Engineer: The target is a thioredoxin-dependent peroxiredoxin from Micromonosporaceae.

Target sequence: MTTTVRRRTDDQQFRLQLESNAIWNRMVTPGDRLPDMPLLEVDLGPIHLNRLRDTGPVVLLFFRHASSPECDAALHTYRDALVPALTPLDAHLVAVSPQEPGRLEAVKRRHELDFFVTADPRHTLIDAFNIGFRSPDAQPILGTGRSVLPFAATVVADRTGVIRFAEINADWSTPTAPHRIIEALRPPLTTR

Starting minibinder sequence: MRYRRALRRFRRRVERNPRARRMVRSLYRRFLRRFDRYADEIRRRIGDIDDIYEVVFNMFVFP

Predicted starting complex, target first:
């Protein structure tokens, strides 16, 4: 079995999507606003992004599904390294997936995740950030009627709802390093 | 009517799940910390876990 073929296909789709969208001016970027919408948290049900950010910055992690070793490894790294670093900063960690909620609940339980794990059930947030692409072959993994995947993305919003950081990658082979997320949460040196 | 039925469903969902209970308490603490000027009034009004559930439901969950 080789992962090289699948990796090239994913990279090719990423490049095609970027070219098709005319793209860097349209994907989420620092200065944009966090949408006022709910996500379906697997333990809590609907939870509203604007109300979360009122109590602390929001770190959004977009992942496709937890069926790949790369995604699982990244989730464990964030559980073990990022969550402890975010806690003293009062920041929320929110994982977002187009996968159906029942499957995400199993992911949260199996990997003992202690941060928000949410579904974007109609890819509404994915579309608002313009980080989605169609992948019909993903339906068996995501659940019936679901064919939109996000690029692997990390988006940080401050308490006022302004995006401070956005990094978008083709897949989880290059997950955003926790220290870059933490740096995005620090106040500017000239303002205290 | 609609709020109270939704609150009851939320309460049952959270009470059955120790992970959810911890998340609710964490959100409540963050709410109080951020909105410090109302904290004493809210603490006087909310003396048990059920009131904490309603605060979190009202502030973060209910549309």
């Amino acid at each position: 079995m080789t992962t090289t073929v699948r990796r090239r296909t994913d990279d090719q789709q990423f490049r095609l999507q970027l070219e098709s969208n005319a793209i860097w001016n349209r994907m989420v970027t620092p200065g944009d606003r966090l949408p006022d919408m709910p996500l379906l948290e697997v333990d809590l049900g609907p939870i509203h992004l604007n109300r979360l950010r009122d109590t602390g910055p929001v770190v959004l992690l977009f992942f496709r599904h937890a069926s790949s070793p790369e995604c699982d490894a990244a989730l464990h790294t964030y559980r073990d390294a990022l969550v402890p670093a975010l806690t003293p900063l009062d920041a929320h960690l929110v994982a977002v997936s187009p996968q159906e909620p029942g499957r995400l609940e199993a992911v949260k339980r199996r990997h003992e995740l202690d941060f928000f794990v949410t579904a974007d059930p109609r890819h509404t947030l994915i579309d608002a950030f313009n980080i989605g692409f169609r992948s019909p072959d993903a339906q068996p993994i995501l659940g019936t009627g679901r064919s939109v995947l996000p690029f692997a993305a990390t988006v940080v919003a401050d308490r006022t709802g302004v995006i401070r950081f956005a990094e978008i990658n083709a897949d989880w082979s290059t997950p955003t390093a926790p220290h870059r997320i933490i740096e995005a949460l620090r106040p500017p040196l000239t303002t205290r | 009517m609609r709020y109270r039925r939704a609150l009851r469903r939320f309460r049952r969902r959270v009470e059955r799940n120790p992970r959810a209970r911890r998340m609710v308490r964490s959100l409540y603490r963050r709410f109080l910390r951020r909105f410090d000027r109302y904290a004493d009034e809210i603490r006087r009004r909310i003396g048990d876990i059920d009131d904490i559930y309603e605060v979190v439901f009202n502030m973060f969950v209910f549309p």

Analyst: All structures and outcomes here are computed rather than measured, with each effect judged by comparing predicted interfaces.

Engineer: What does the binder mutation R19N do?

Analyst: R19, in helix 2, forms salt bridges with target D43 and E105 while lying against the like-charged K108. Predicted affinity is about unchanged, so the starting design remains the parent. Asparagine only grazes target D43. Losing the attractions may be offset by relief from the repulsion.

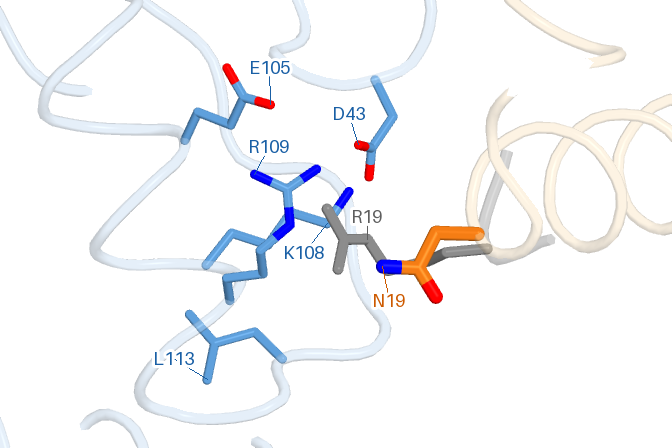
R19N, with the old side chain gray, the new one orange, and target D43, E105, K108, R109 and L113 blue. Only one of the repeated predictions is pictured each time, with dashes for its possible hydrogen bonds; the text goes by what most predictions agree on, which may be fewer bonds.

Engineer: What about M23I, a turn further along?

Analyst: M23 rests against target E41, D43, L44 and F116. The mutant is a poorer predicted binder and is dropped. Isoleucine keeps those contacts except E41, while others shift at the binder's C-terminal end. Flexible methionine probably fits this patch better than a shorter, branched side chain.

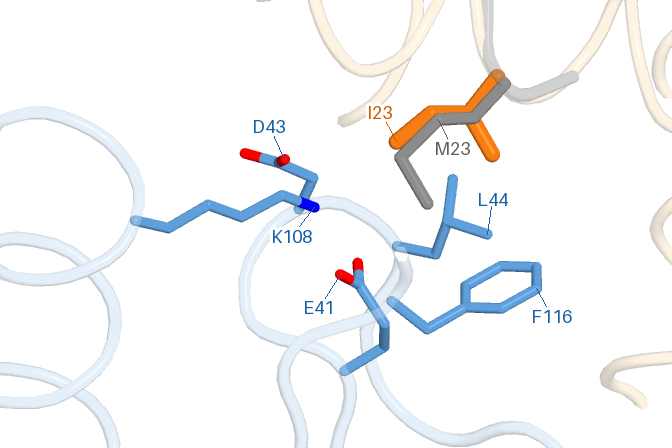
M23I beside target E41, D43, L44, K108 and F116.

Engineer: And S26R, in the same helix?

Analyst: S26 has no steady contact with the target. The mutation is expected to enhance affinity, and this mutant becomes the parent. Arginine hydrogen-bonds to the backbone of target D114, and binder R30 gains a salt bridge with target D90. The long side chain likely spans a gap that serine cannot.

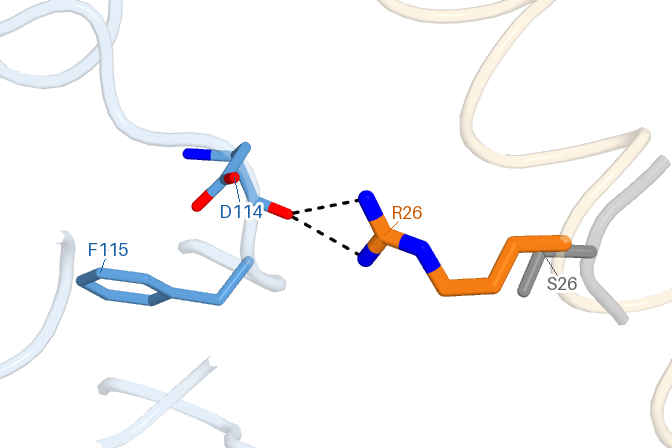
S26R with target D114 and F115.

Engineer: How does N17Y fare?

Analyst: N17, in the loop before helix 2, hydrogen-bonds to target D43. The modelled interaction gets weaker, so asparagine stays. Tyrosine loses that bond and only brushes target D43 and E105. Its hydroxyl probably sits too far out to replace the compact amide.

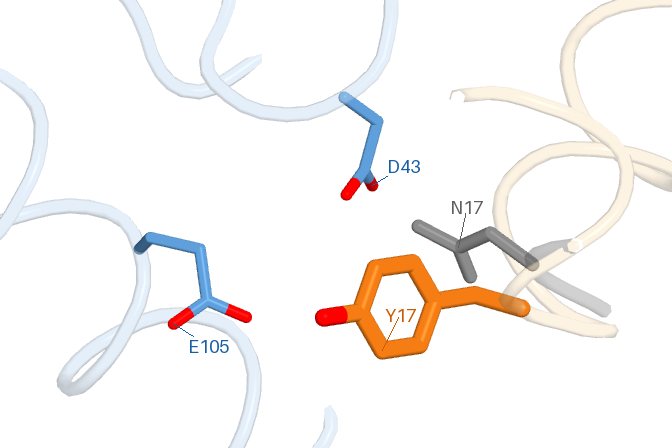
N17Y near target D43 and E105.

Engineer: What happens with F10L in helix 1?

Analyst: F10 lies against target L44. The mutation is expected to reduce affinity and is not kept. Leucine hardly reaches L44, and binder R13 loses its contact there too. Being hydrophobic seems insufficient here without the reach of the ring.

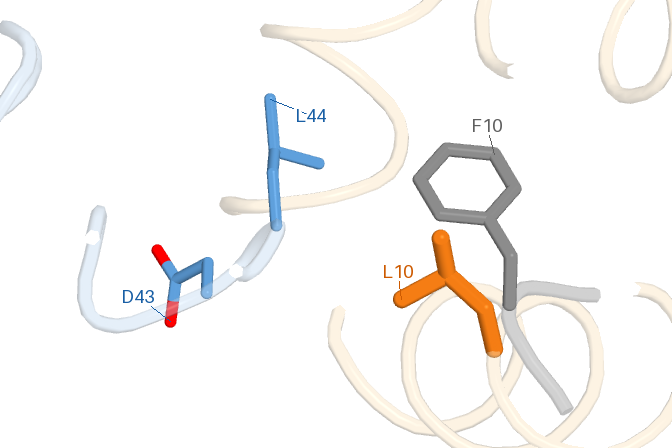
F10L alongside target D43 and L44.

Engineer: What does reversing a charge with R4E do?

Analyst: R4, also in helix 1, makes no lasting target contact. Predicted binding stays about the same, and the parent is retained. Glutamate makes none either, so this charge is probably too remote to matter.

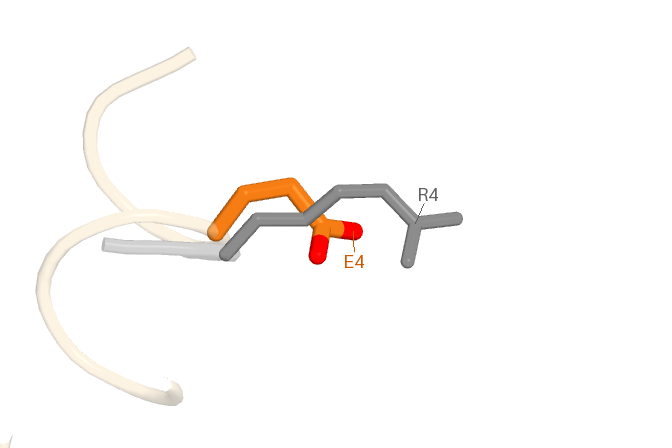
R4E, with no target residue close enough to draw.

Engineer: How about M59Y in helix 4?

Analyst: M59 only skims target R51. The modelled interaction gets stronger, and M59Y joins S26R in the parent. Tyrosine settles against R51, makes a backbone hydrogen bond with it, and hydrogen-bonds to target D54. Binder P63 now meets target H48, while binder F62 gives up its backbone bond to R51. A ring with a polar tip appears to suit this charged patch, offering both a broad surface and a hydrogen-bond donor.

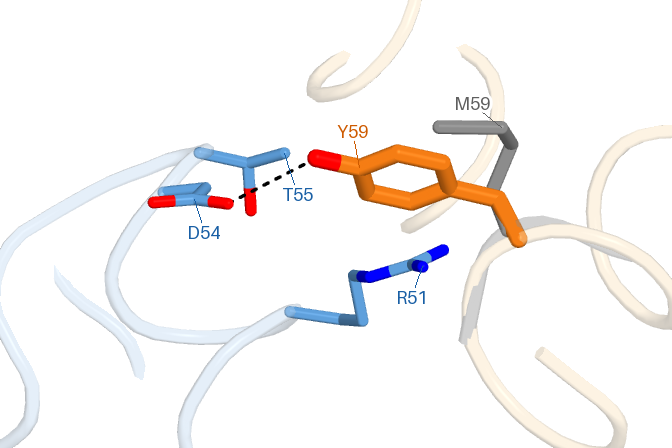
M59Y with target R51, D54 and T55.

Engineer: And F62Y, in the C-terminal loop?

Analyst: In the current parent, F62 has no steady partner on the target. The mutant is a comparable predicted binder and is not adopted. Tyrosine finds no partner either, which may leave its hydroxyl with nothing to add.

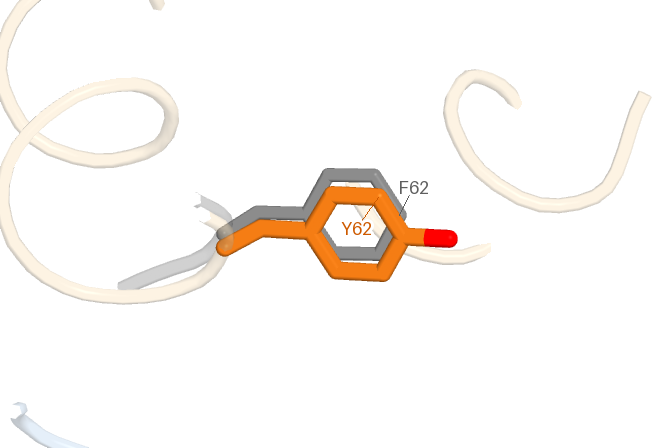
F62Y, with no target residue near enough to show.

Engineer: What comes of L27F in helix 2?

Analyst: L27 sits against target F116. The mutant is a far poorer predicted binder, so leucine stays. Phenylalanine touches target H92 instead. Binder R30 loses its salt bridge and hydrogen bond to target D90, and binder V61 leaves target P46. The larger ring probably fits badly and displaces other parts of the interface.

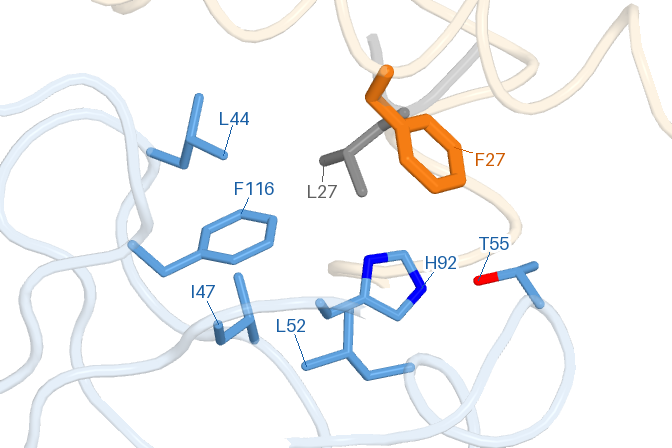
L27F among target L44, I47, L52, T55, H92 and F116.

Engineer: What if R33G removes a side chain from that helix?

Analyst: R33 leans on target D90 and forms a salt bridge with it. The modelled interaction is essentially unchanged, and the parent stands. Glycine has no steady contact, so the bridge seems dispensable, perhaps because binder R30 also engages D90.

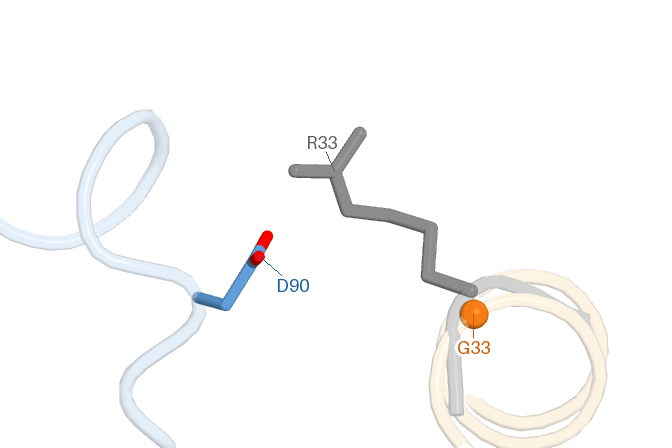
R33G near target D90.

Engineer: And a ring at that position, R33F?

Analyst: This again replaces the arginine paired with target D90. Expected affinity is about level, and R33 remains. Phenylalanine only grazes D90, which supports the inference that this position contributes little.

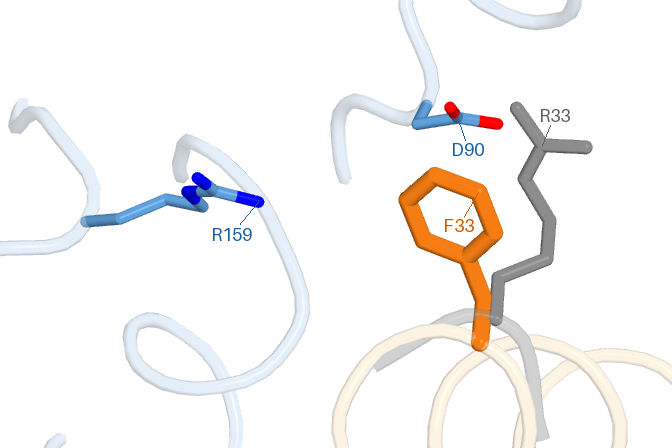
R33F with target D90 and R159.

Engineer: What does V61I do in helix 4?

Analyst: The V61 side chain rests on target P46. Predicted binding hardly moves, so the parent keeps valine. Isoleucine touches target I47 as well as P46, but the added contact apparently brings little.

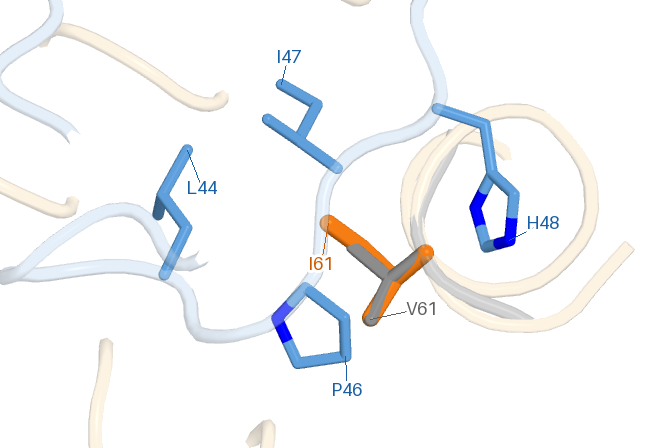
V61I beside target L44, P46, I47 and H48.

Engineer: How does V61L compare with the parent?

Analyst: It replaces the same valine on target P46. The mutant is a similar predicted binder and is not carried forward. Leucine spreads along target L44, G45 and P46. This strand seems to accept several aliphatic shapes without preferring one.

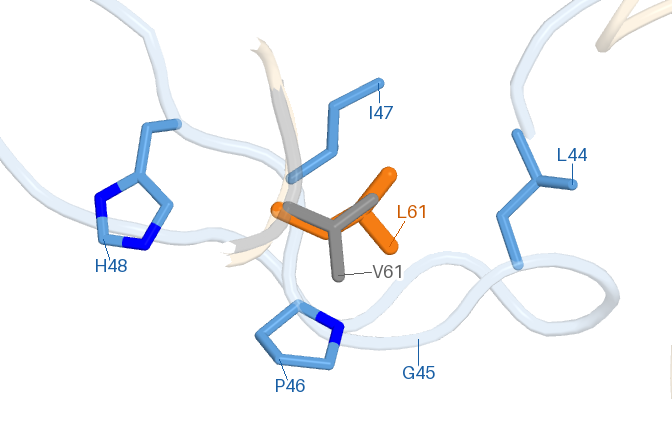
V61L alongside target L44, G45, P46, I47 and H48.

Engineer: What about I49D, earlier in helix 4?

Analyst: I49 makes no steady target contact. The mutation is expected to enhance affinity and enters the parent. Aspartate makes none either, so the contacts don't explain the result. Aspartate can stabilize the start of a helix, but that is only a guess here.

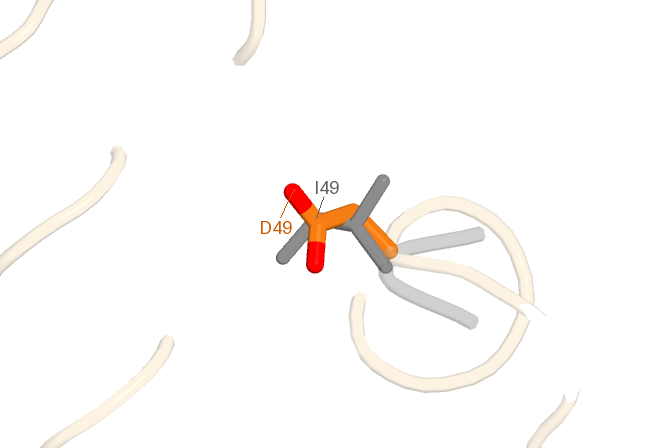
I49D, with no target residue within drawing range.

Engineer: What is the effect of F60V in that helix?

Analyst: F60 nestles against target R51, L52 and T55, and its backbone hydrogen-bonds to that of target H48. The modelled interaction gets much weaker, and the mutant is dropped. Valine keeps the backbone bond and touches target I47 and L52, but loses R51 and T55. Binder R34 also loses a salt bridge with target D54, and binder Y59 its backbone bond to R51. The ring likely fills space that valine cannot, holding nearby contacts in position.

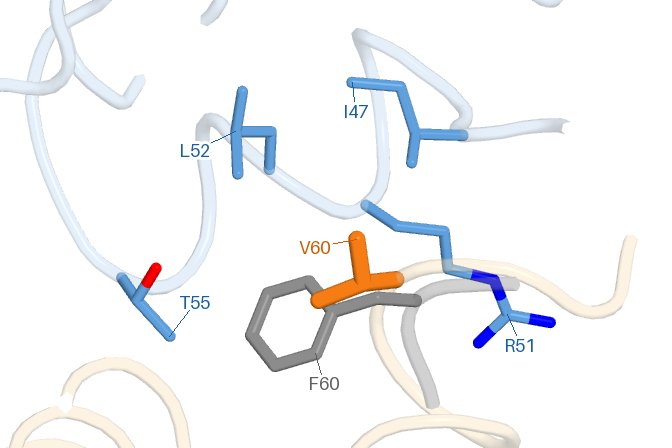
F60V with target I47, R51, L52 and T55.

Engineer: And its neighbour, with Y59L?

Analyst: Y59 lies along target R51, with a backbone hydrogen bond to it and a hydrogen bond to target D54. The mutation is expected to reduce affinity sharply, so tyrosine stays. Leucine scarcely reaches R51 and makes neither bond. Binder R34 separates from target D54, and binder P63 from target H48. Hydrogen bonds gained by binder R13 and F62 apparently cannot make up for losing the ring and hydroxyl.

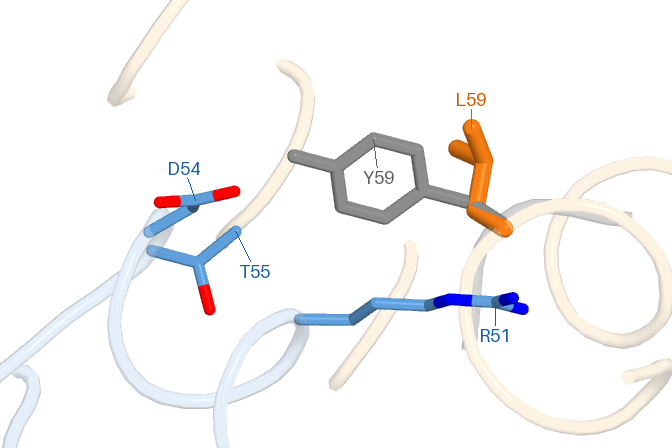
Y59L beside target R51, D54 and T55.

Engineer: Which design comes out best overall?

Analyst: The one carrying S26R, I49D and M59Y. It is a far better predicted binder than the starting design, and its interface is modelled with confidence.

Final sequence: MRYRRALRRFRRRVERNPRARRMVRRLYRRFLRRFDRYADEIRRRIGDDDDIYEVVFNYFVFP

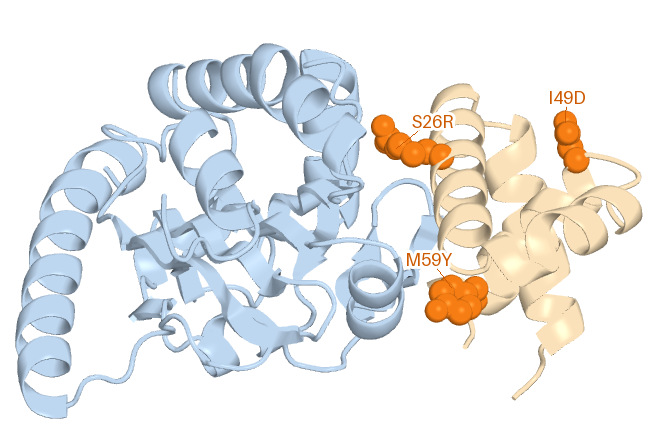
The whole final complex, with the target pale blue, the binder pale orange, and the side chains changed by S26R, I49D and M59Y as orange spheres.

Engineer: So what does this target want from a binder?

Analyst: The predictions favor aromatic side chains against the target helix running through R51 to T55: phenylalanine at binder position 60, and tyrosine at 59, where it can also bond to target D54. Around target L44 and F116, they favor hydrophobic residues of particular shapes, namely binder F10, M23 and L27.

Polar groups seem to need a matching reach, with a short asparagine at binder 17 for target D43 and a long arginine at 26 for the backbone of target D114. Binder R13, R30 and R34 also contact target D43, D90 and D54 respectively, though no mutant tests them directly. Aspartate is favored at binder 49 for reasons that remain unclear, while positions 4, 19, 33, 61 and 62 tolerate the substitutions tried.

The predictions argue most strongly against swapping the rings at binder 59 and 60 for smaller aliphatic side chains, or enlarging L27 to a ring. They also disfavor shrinking F10, branching at 23 and placing a bulky ring at 17.